# Side-chain swaps in a nanobody modelled against LEC2

Target, the B3 domain-containing transcription factor LEC2 from rosids (possibly a single domain of it): MSTFDNKKLRVLCEKELKNSDVGSLGRIVLPKRDAEANLPKLSDKEGIVVQMRDVFSMQSWSFKYKFWSNNKSRMYVLENTGEFVKQNGAEIGDFLTIYEDESKNLYFAMNGNSGLEHHHHHH

Starting nanobody (VHH, 117 residues): QVQLAESGGGLVQPGGSLRLSCSASGGFDRLLTMGWYRQAPGKQRELVASIMLVLGSSTNYADSVKGRFTISRDNVEKRVYLEMNNLKPEDTAVYYCNAKRARSQYWGQGTQVTVSS

Computed backbone of the complex, before any changes:
């Protein structure tokens, strides 16, 4: 039985985490260009629940994906991220990348900053 | 910044074997794939083999090397290997390590493989 598989993943969104994303607010702000180009279109402020699987652990997580309006602009967020940030030990400078496969299943990678060792080189 | 270093190239006779190695530093844990491309004189660079570093370990091979070449990874040593068996003169090329992360990709400097009687 062949187990070799060539999964194709498309990057939908890439976010370098900022202080507010890892704090107590319980939400991660997504880049507007990525969200509008690649994520499901949102027609109202209630948003939708999205499920994403960790590419490393295969653990599934659910988030509320929604937008906040301010004047003529939208800000896209994942909410209910507190436990996710805590369990993954997410820190400022880490990257959250969202992918989809050919079947439109969603995945994410929350890499510990491989450049954490860069802090040692910076002094 | 991901830095790639290849080793293991050389001169072998037809039917011989070589093992290429590529080490990755400065970001191995954030890579989606690693793999090998090759470029023979006068030809375009072509995929030889790739391995997924996430979602299991699925592999992809060029048809011309299936059954002869095997790609594998070592996450502890942060390396990828290409075992090349039953080498043929048409396998002669510079072999380049490649790595992809999100929207970026990275290349090694290349290692020469020459298969000649």
């Amino acid at each position: 039985m062949s187990t070799f598989d060539n999964k194709k993943l498309r990057v939908l969104c890439e976010k370098e985490l900022k202080n507010s994303d890892v704090g107590s607010l319980g939400r991660i702000v997504l880049p507007k260009r990525d969200a509008e180009a690649n994520l499901p279109k949102l027609s109202d402020k209630e948003g939708i629940v999205v499920q994403m699987r960790d590419v490393f652990s295969m653990q599934s997580w659910s988030f509320k994906y929604k937008f906040w309006s301010n004047n003529k602009s939208r800000m896209y967020v994942l909410e209910n991220t507190g436990e996710f940030v805590k369990q993954n030990g997410a820190e400022i400078g880490d990257f959250l990348t969202i992918y989809e496969d050919e079947s439109k299943n969603l995945y994410f990678a929350m890499n510990g900053n491989s450049g954490l060792e860069h802090h040692h080189h910076h002094h | 910044q991901v830095q790639l270093a290849e080793s293991g190239g050389g001169l072998v006779q037809p039917g011989g074997s070589l093992r290429l190695s590529c080490s990755a530093s400065g970001g191995f844990d954030r890579l989606l794939t690693m793999g090998w491309y090759r470029q023979a004189p006068g030809k375009q660079r072509e995929l030889v083999a790739s391995i997924m570093l996430v979602l299991g370990s699925s592999t992809n091979y060029a048809d011309s090397v299936k059954g002869r070449f095997t790609i594998s990874r070592d996450n502890v040593e942060k390396r990828v290997y290409l075992e090349m068996n039953n080498l043929k003169p048409e396998d002669t090329a510079v072999y380049y390590c490649n790595a992809k992360r999100a929207r970026s990709q990275y290349w090694g400097q290349g290692t020469q493989v020459t298969v000649s009687s």

The site considered here lay mainly on the target's strands, including Val11 to Glu14, Thr97, Tyr99, Tyr107 and Ala109 to Asn111. Around them were loop residues such as Leu9, Val55 and Phe56, and the helical Asp34 and Asn38. Residues are numbered sequentially along each chain, without an antibody numbering scheme.

Every structure and every gain, loss or tie below was computed rather than measured. All swaps were made in the binder, and each variant was built on and compared with the incumbent, the best design up to that point. The first incumbent was the starting nanobody, which could not be placed reliably on the target.

## Leu55→Gly, Ser58→Leu and Arg103→Lys

With Leu55→Gly, Ser58→Leu and Arg103→Lys, the binder was expected to engage the target less well. The swaps removed one hydrophobic side chain from CDR2, added another nearby and changed a basic group in CDR3. Neither design had a dependable placement, so contacts could not explain the decline.

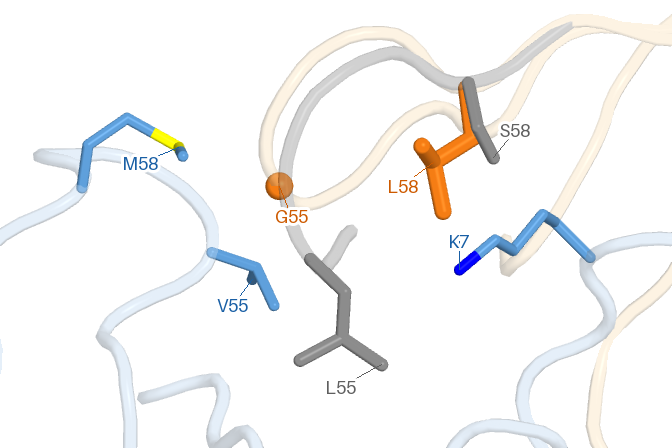
Leu55→Gly and Ser58→Leu near target Lys7, Val55 and Met58, with the old binder laid onto the new pose; in the close-ups, old side chains are gray, new ones orange and target residues blue. Throughout, dashed lines are the polar contacts of just the one model drawn; the description keeps to bonds found in a majority of the models.

## Asp29→Ile, Leu32→Asp and Ser58→Leu

On this prediction, Asp29→Ile, Leu32→Asp and Ser58→Leu together weakened binding. The first two effectively moved a negative charge along CDR1, while the third made CDR2 more hydrophobic. The binding mode remained unresolved, and no one swap could be blamed.

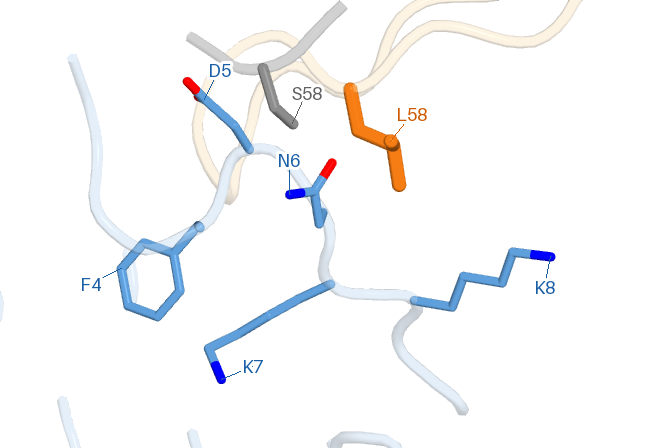
Ser58→Leu beside the target stretch from Phe4 to Lys8.

## Leu55→Pro

Checked in silico, Leu55→Pro looked like a downgrade. Proline restricts the backbone and offers less hydrophobic reach than leucine. Either might have mattered in CDR2, but there was no trustworthy pose from which to judge.

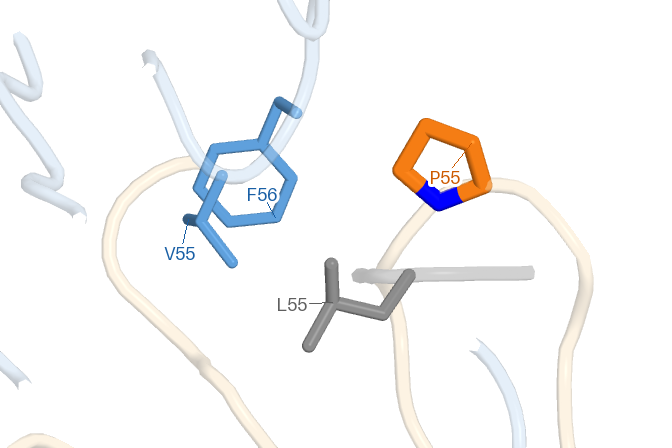
Leu55→Pro near target Val55 and Phe56, with the old binder laid onto the new pose.

## Leu32→Ile, Leu55→Ser and Ala102→Val

Computationally, the binder carrying Leu32→Ile, Leu55→Ser and Ala102→Val compared unfavorably with the incumbent. It gained β-branched side chains in CDR1 and CDR3 and a small polar one in CDR2. Its placement stayed uncertain, leaving the cause open.

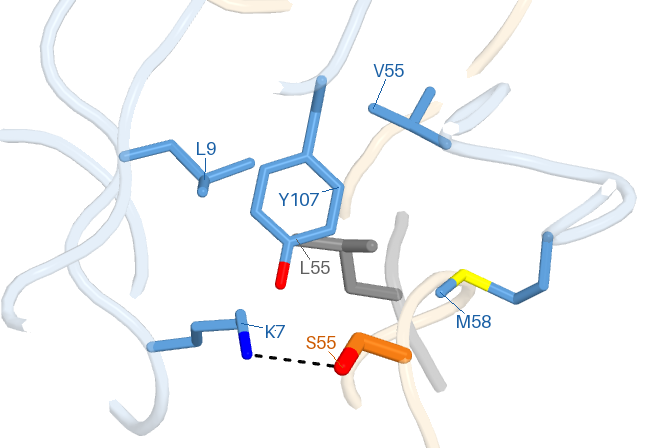
Leu55→Ser with target Lys7, Leu9, Val55, Met58 and Tyr107.

## Arg103→Lys

Taken alone, Arg103→Lys reduced predicted binding. Lysine kept the positive charge in CDR3 but lacked arginine's flat guanidinium group, which can donate several hydrogen bonds. Charge alone therefore seemed insufficient, although no reliable contacts were available to show why. The starting sequence remained the incumbent.

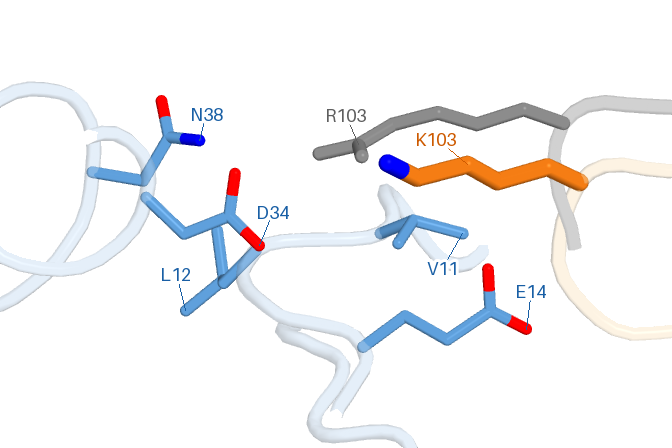
Arg103→Lys with target Val11, Leu12, Glu14, Asp34 and Asn38.

## Leu31→Phe, Met52→Leu and Lys100→Glu

Once the binder took on Leu31→Phe, Met52→Leu and Lys100→Glu, its modelled engagement was enhanced. A credible pose emerged, although the new residues contributed little directly. Phe31 in CDR1 grazed target Phe56, Leu52 in CDR2 brushed target Lys7, and Glu100 in CDR3 had no consistent partner.

Reversing the charge at position 100 may have eased the approach to the target's lysine-rich N-terminal segment, but no swap was isolated. All three were carried forward.

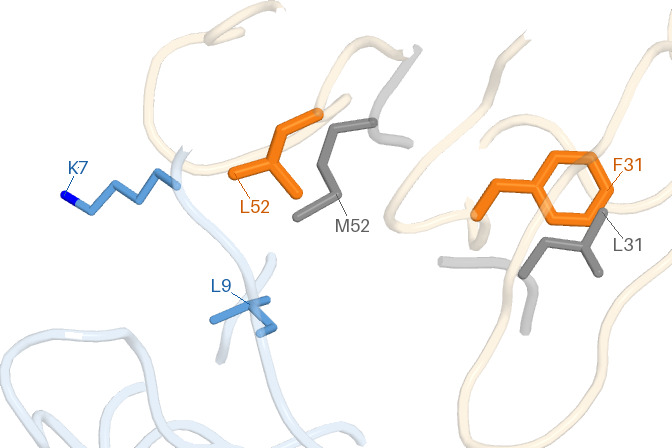
Met52→Leu and Leu31→Phe with target Lys7 and Leu9.

## Phe31→Ser

Phe31→Ser was predicted to make binding essentially no different. The small polar serine made the same glancing contact with target Phe56 as the aromatic ring had, suggesting that the ring did little at the interface. The incumbent kept Phe31.

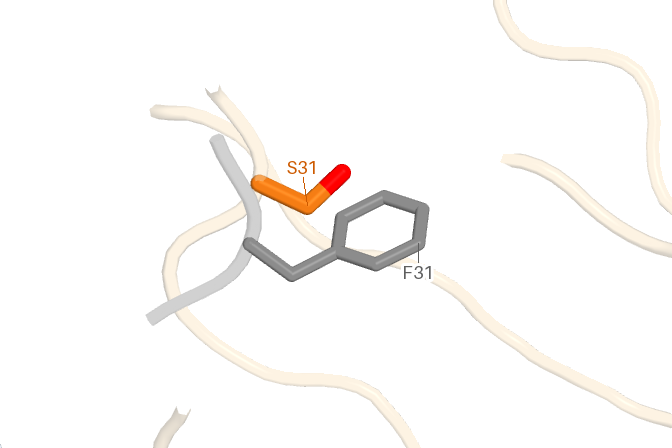
Phe31→Ser, with no target residue close enough to be drawn.

## Arg103→Leu

In silico, Arg103→Leu came out as a step down. Arginine had rested against target Val11 and formed a salt bridge with target Asp34. Leucine, unable to pair with an acid, lay against target Glu14 instead.

The pose shifted, and binder Ala102 lost both its packing against target Thr97 and its backbone hydrogen bond to target Tyr99. Arg103, which was retained, thus appeared to anchor its neighbor as well as itself.

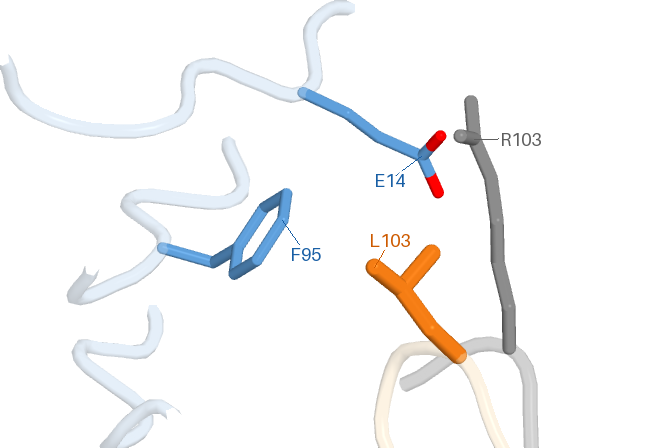
Arg103→Leu near target Glu14 and Phe95, with the old binder laid onto the new pose.

## Ala102→Gly

The binder carrying Ala102→Gly compared far more favorably than the incumbent in computed binding. Removing the methyl group gave up contact with target Thr97 but preserved the backbone hydrogen bond to target Tyr99. Next door, binder Arg103 gained a backbone hydrogen bond to target Glu14.

Glycine's small size and conformational freedom probably let CDR3 settle closer to the target's strands. This variant became the incumbent.

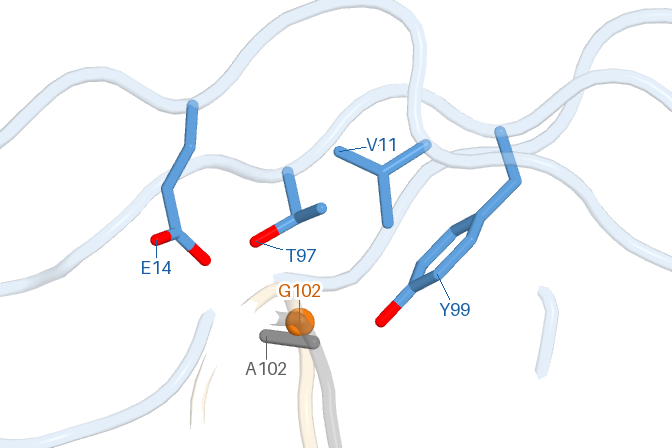
Ala102→Gly with target Val11, Glu14, Thr97 and Tyr99.

## Phe31→Gly, Leu32→Ser and Leu55→Lys

The combined effect of Phe31→Gly, Leu32→Ser and Leu55→Lys was a large reduction in predicted binding. Leu32 had nestled against target Leu9, Phe56 and Tyr99, whereas serine only skimmed Tyr99. Leu55 had covered target Leu9, Val55, Met58 and Tyr107, whereas lysine met Phe56 and Met58 and made a main-chain hydrogen bond with Val55. Gly31 made only faint contacts.

The binder moved, its Arg30 lost hydrogen bonds to target Met110 and Asn111, and its Val54 left target Phe56. New contacts, including a bond from the Arg30 backbone to Asn111, did not compensate. Lost hydrophobic coverage was a plausible cause, though the swaps could not be separated.

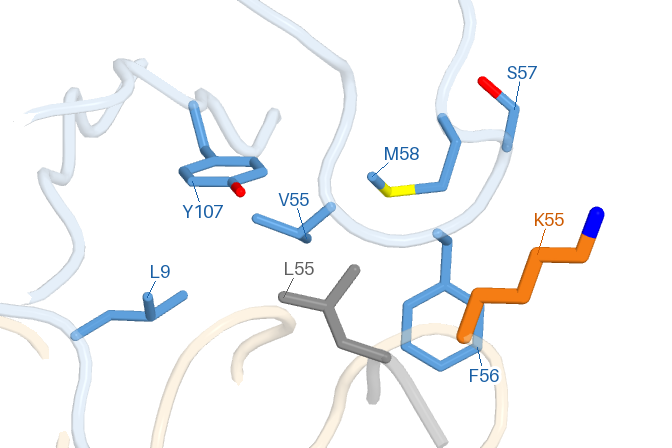
Leu55→Lys with target Leu9, Val55, Phe56, Ser57, Met58 and Tyr107.

## Val54→Tyr

With Val54→Tyr in CDR2, engagement was expected to be impaired. Tyrosine kept valine's contacts with target Val55 and Phe56, and also reached target Leu9, hydrogen-bonding to its backbone. Binder Leu52 gained packing against target Lys7, and binder Glu100 a salt bridge with target Lys8.

However, binder Leu32 and Leu55 both lost their hold on Leu9, and binder Arg30 lost its hydrogen bond to target Asn111. The larger ring seemed to win its contacts at its neighbors' expense, and Val54 stayed.

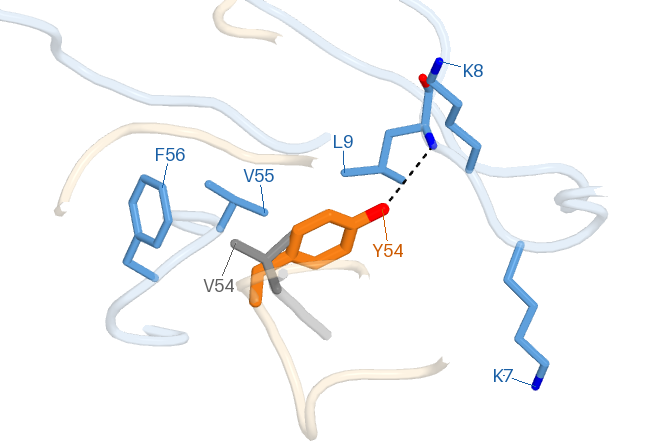
Val54→Tyr with target Lys7, Lys8, Leu9, Val55 and Phe56.

## Asp29→Pro, Gly102→Lys and Arg103→Pro

On this prediction, Asp29→Pro, Gly102→Lys and Arg103→Pro made binding much weaker. The variant could no longer be positioned with any certainty. Asp29 had only grazed target Phe56, but Gly102 had bonded to target Tyr99, and Arg103 had engaged target Val11, Glu14 and Asp34. Proline offers neither a charge nor a backbone NH, and lysine adds considerable bulk, so the CDR3 swaps were the likelier causes.

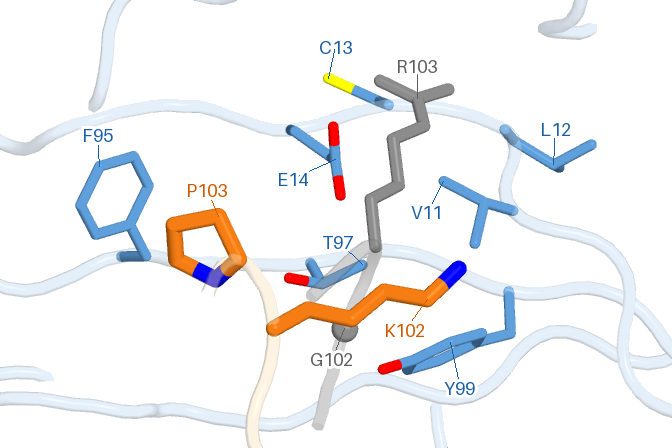
Gly102→Lys and Arg103→Pro with target Val11 to Glu14, Phe95, Thr97 and Tyr99.

## Gly102→Leu

Checked in silico, Gly102→Leu looked like a severe downgrade. Where glycine had supplied a backbone hydrogen bond to target Tyr99, leucine left no convincing pose at all. Given the earlier preference for glycine over alanine, this suggested that the position had little room for a side chain, needed glycine's flexibility, or both.

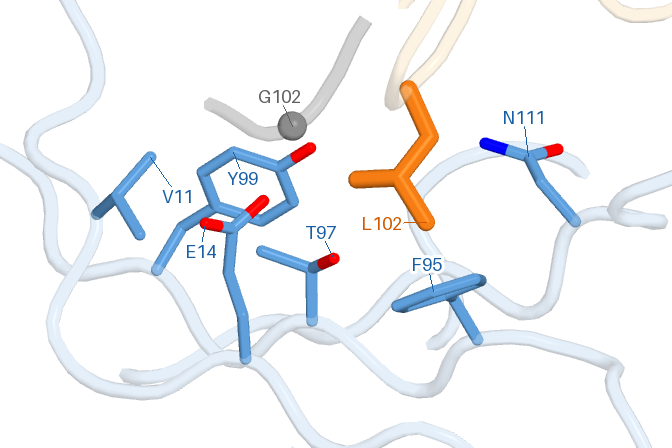
Gly102→Leu with target Val11, Glu14, Phe95, Thr97, Tyr99 and Asn111.

## Arg30→Lys, Glu100→Leu and Gly102→Pro

Computationally, the binder carrying Arg30→Lys, Glu100→Leu and Gly102→Pro fell far below the incumbent. Lys30 still lay against target Phe56 but lacked arginine's hydrogen bonds to target Asn111 and the Met110 backbone. Leu100 found no lasting partner, whereas Glu100 had formed a salt bridge with target Lys7 in the incumbent. Pro102 met target Phe56, Ala109 and Asn111 instead of bonding to Tyr99.

In the shifted pose, binder Arg103 left target Val11 for Phe95 and a salt bridge with Glu14. Binder Leu32 and Arg101 came away from target Leu9 and Asn111, respectively. Each swap removed a polar interaction, so any of them could have contributed.

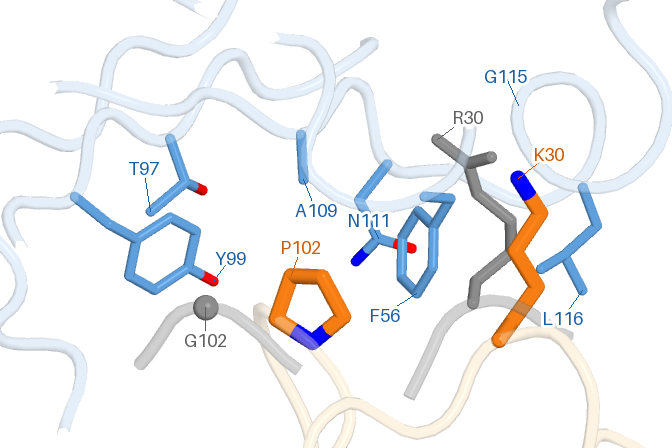
Arg30→Lys and Gly102→Pro with target residues including Phe56, Tyr99, Ala109 and Asn111.

## Leu32→Val

Relative to the incumbent, Leu32→Val improved predicted binding. The shorter side chain stayed against target Leu9 and Tyr99 but no longer reached Phe56. No new contact explained the gain. Valine may simply have fitted the space more comfortably while remaining hydrophobic, and it was carried forward.

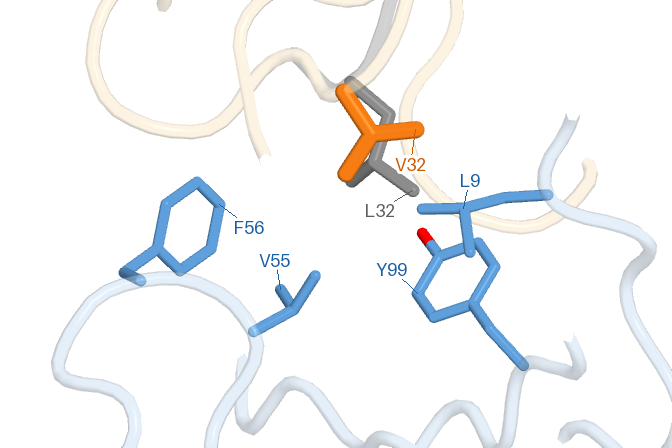
Leu32→Val with target Leu9, Val55, Phe56 and Tyr99.

## Tyr106→Phe

When the binder took on Tyr106→Phe, its modelled engagement was preserved. Neither ring at this CDR3 position made persistent contact with the target, and the hydroxyl appeared dispensable. With no clear advantage to the swap, Tyr106 was kept.

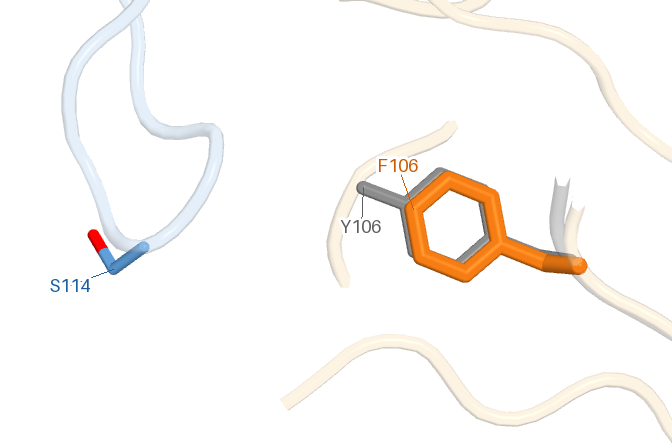
Tyr106→Phe near target Ser114.

## Gly27→Gln, Leu52→Asp and Gly102→Asp

Gly27→Gln, Leu52→Asp and Gly102→Asp were together predicted to weaken binding greatly. The variant had no well-defined placement. Previously, Gly27 in CDR1 had lightly touched target Glu117, Leu52 had brushed target Lys8 and Leu9, and Gly102 had bonded to target Tyr99. Aspartate at 102 would bring bulk and negative charge near target Glu14. That fitted the position's preference for glycine, but the other swaps could not be excluded.

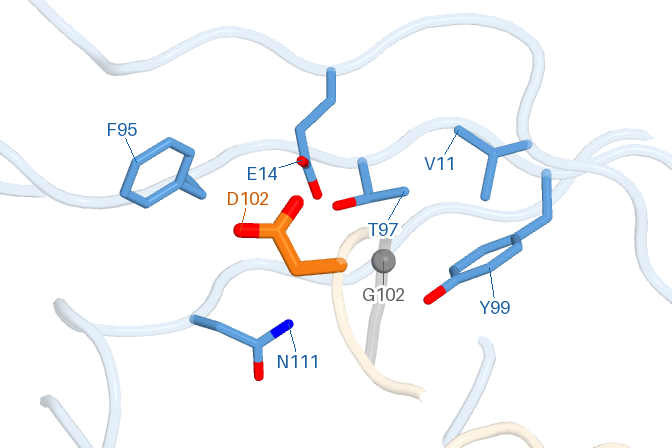
Gly102→Asp with target Val11, Glu14, Phe95, Thr97, Tyr99 and Asn111, with the variant laid onto the earlier design's pose.

## Tyr106→Ser

In silico, Tyr106→Ser registered as a downgrade. Neither residue held a steady contact with the target, so the interface offered no explanation. Because phenylalanine had been tolerated, an aromatic ring here may have supported CDR3 from within the binder.

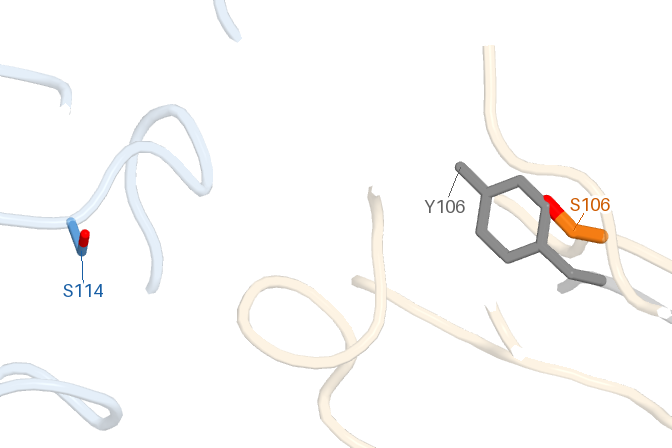
Tyr106→Ser near target Ser114.

## Leu55→Lys

The binder carrying only Leu55→Lys compared unfavorably with the incumbent in computed binding. Lysine kept contact with target Leu9 and Tyr107 and formed a salt bridge with target Asp101, but gave up target Val55 and Met58. The ion pair apparently did not repay the loss of leucine's branched hydrophobic surface, and Leu55 remained.

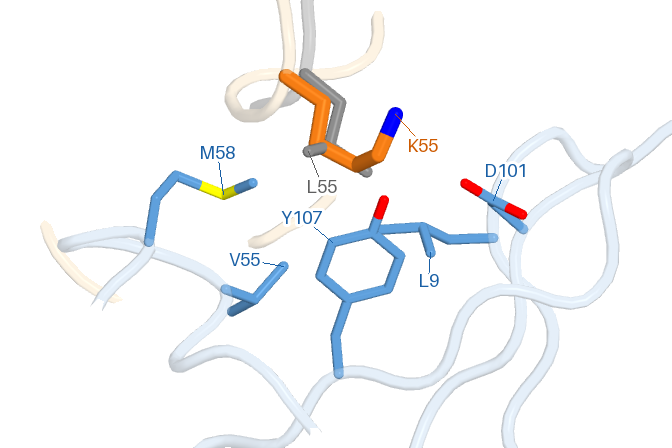
Leu55→Lys with target Leu9, Val55, Met58, Asp101 and Tyr107.

## The resulting design

The best design overall carried Leu31→Phe, Leu32→Val, Met52→Leu, Lys100→Glu and Ala102→Gly. Its predicted binding was far better than that of the starting nanobody, and its interface was modelled with confidence.

Its sequence: QVQLAESGGGLVQPGGSLRLSCSASGGFDRFVTMGWYRQAPGKQRELVASILLVLGSSTNYADSVKGRFTISRDNVEKRVYLEMNNLKPEDTAVYYCNAERGRSQYWGQGTQVTVSS

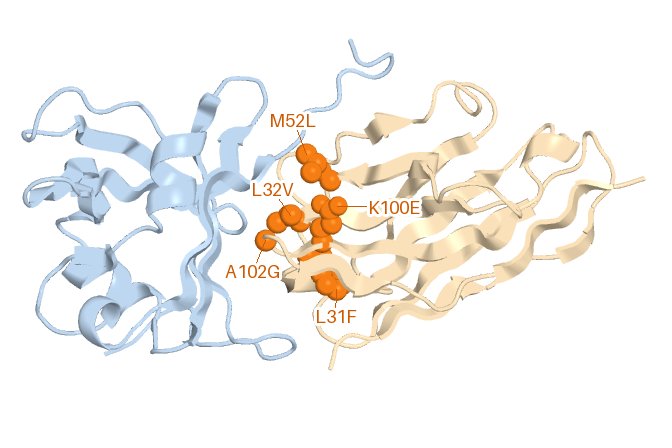
The whole final complex, with the target pale blue, the binder pale orange and the side chains that differ from the start shown as orange spheres.

## What the predictions favored against this target

In CDR3, the predictions favored glycine at 102, with its backbone bonded to target Tyr99. Beside it they favored arginine at 103, which lay along target Val11 and Glu14, bonded to Glu14 through its backbone and paired with Asp34. Binder Arg101 added packing against target Asn111.

The hydrophobic patch formed by target Leu9, Val55, Phe56, Met58, Tyr99 and Tyr107 was best covered by modest aliphatic side chains: Val32, Val54 and Leu55 of the binder. Binder Arg30 rested on target Phe56 and hydrogen-bonded to Asn111 and the Met110 backbone, although its importance was never tested alone. Away from the main contacts, position 106 preferred an aromatic ring, while position 31 tolerated serine. Binder Asp29 remained close to the like charge of target Glu117, a possible liability, though that residue adjoins the histidine tag and may not be native.

The predictions argued against any side chain at 102, lysine or leucine at 103, a bulky ring at 54, and proline or lysine at 55. An extra hydrogen bond or salt bridge was not favored when it came at the cost of existing hydrophobic packing.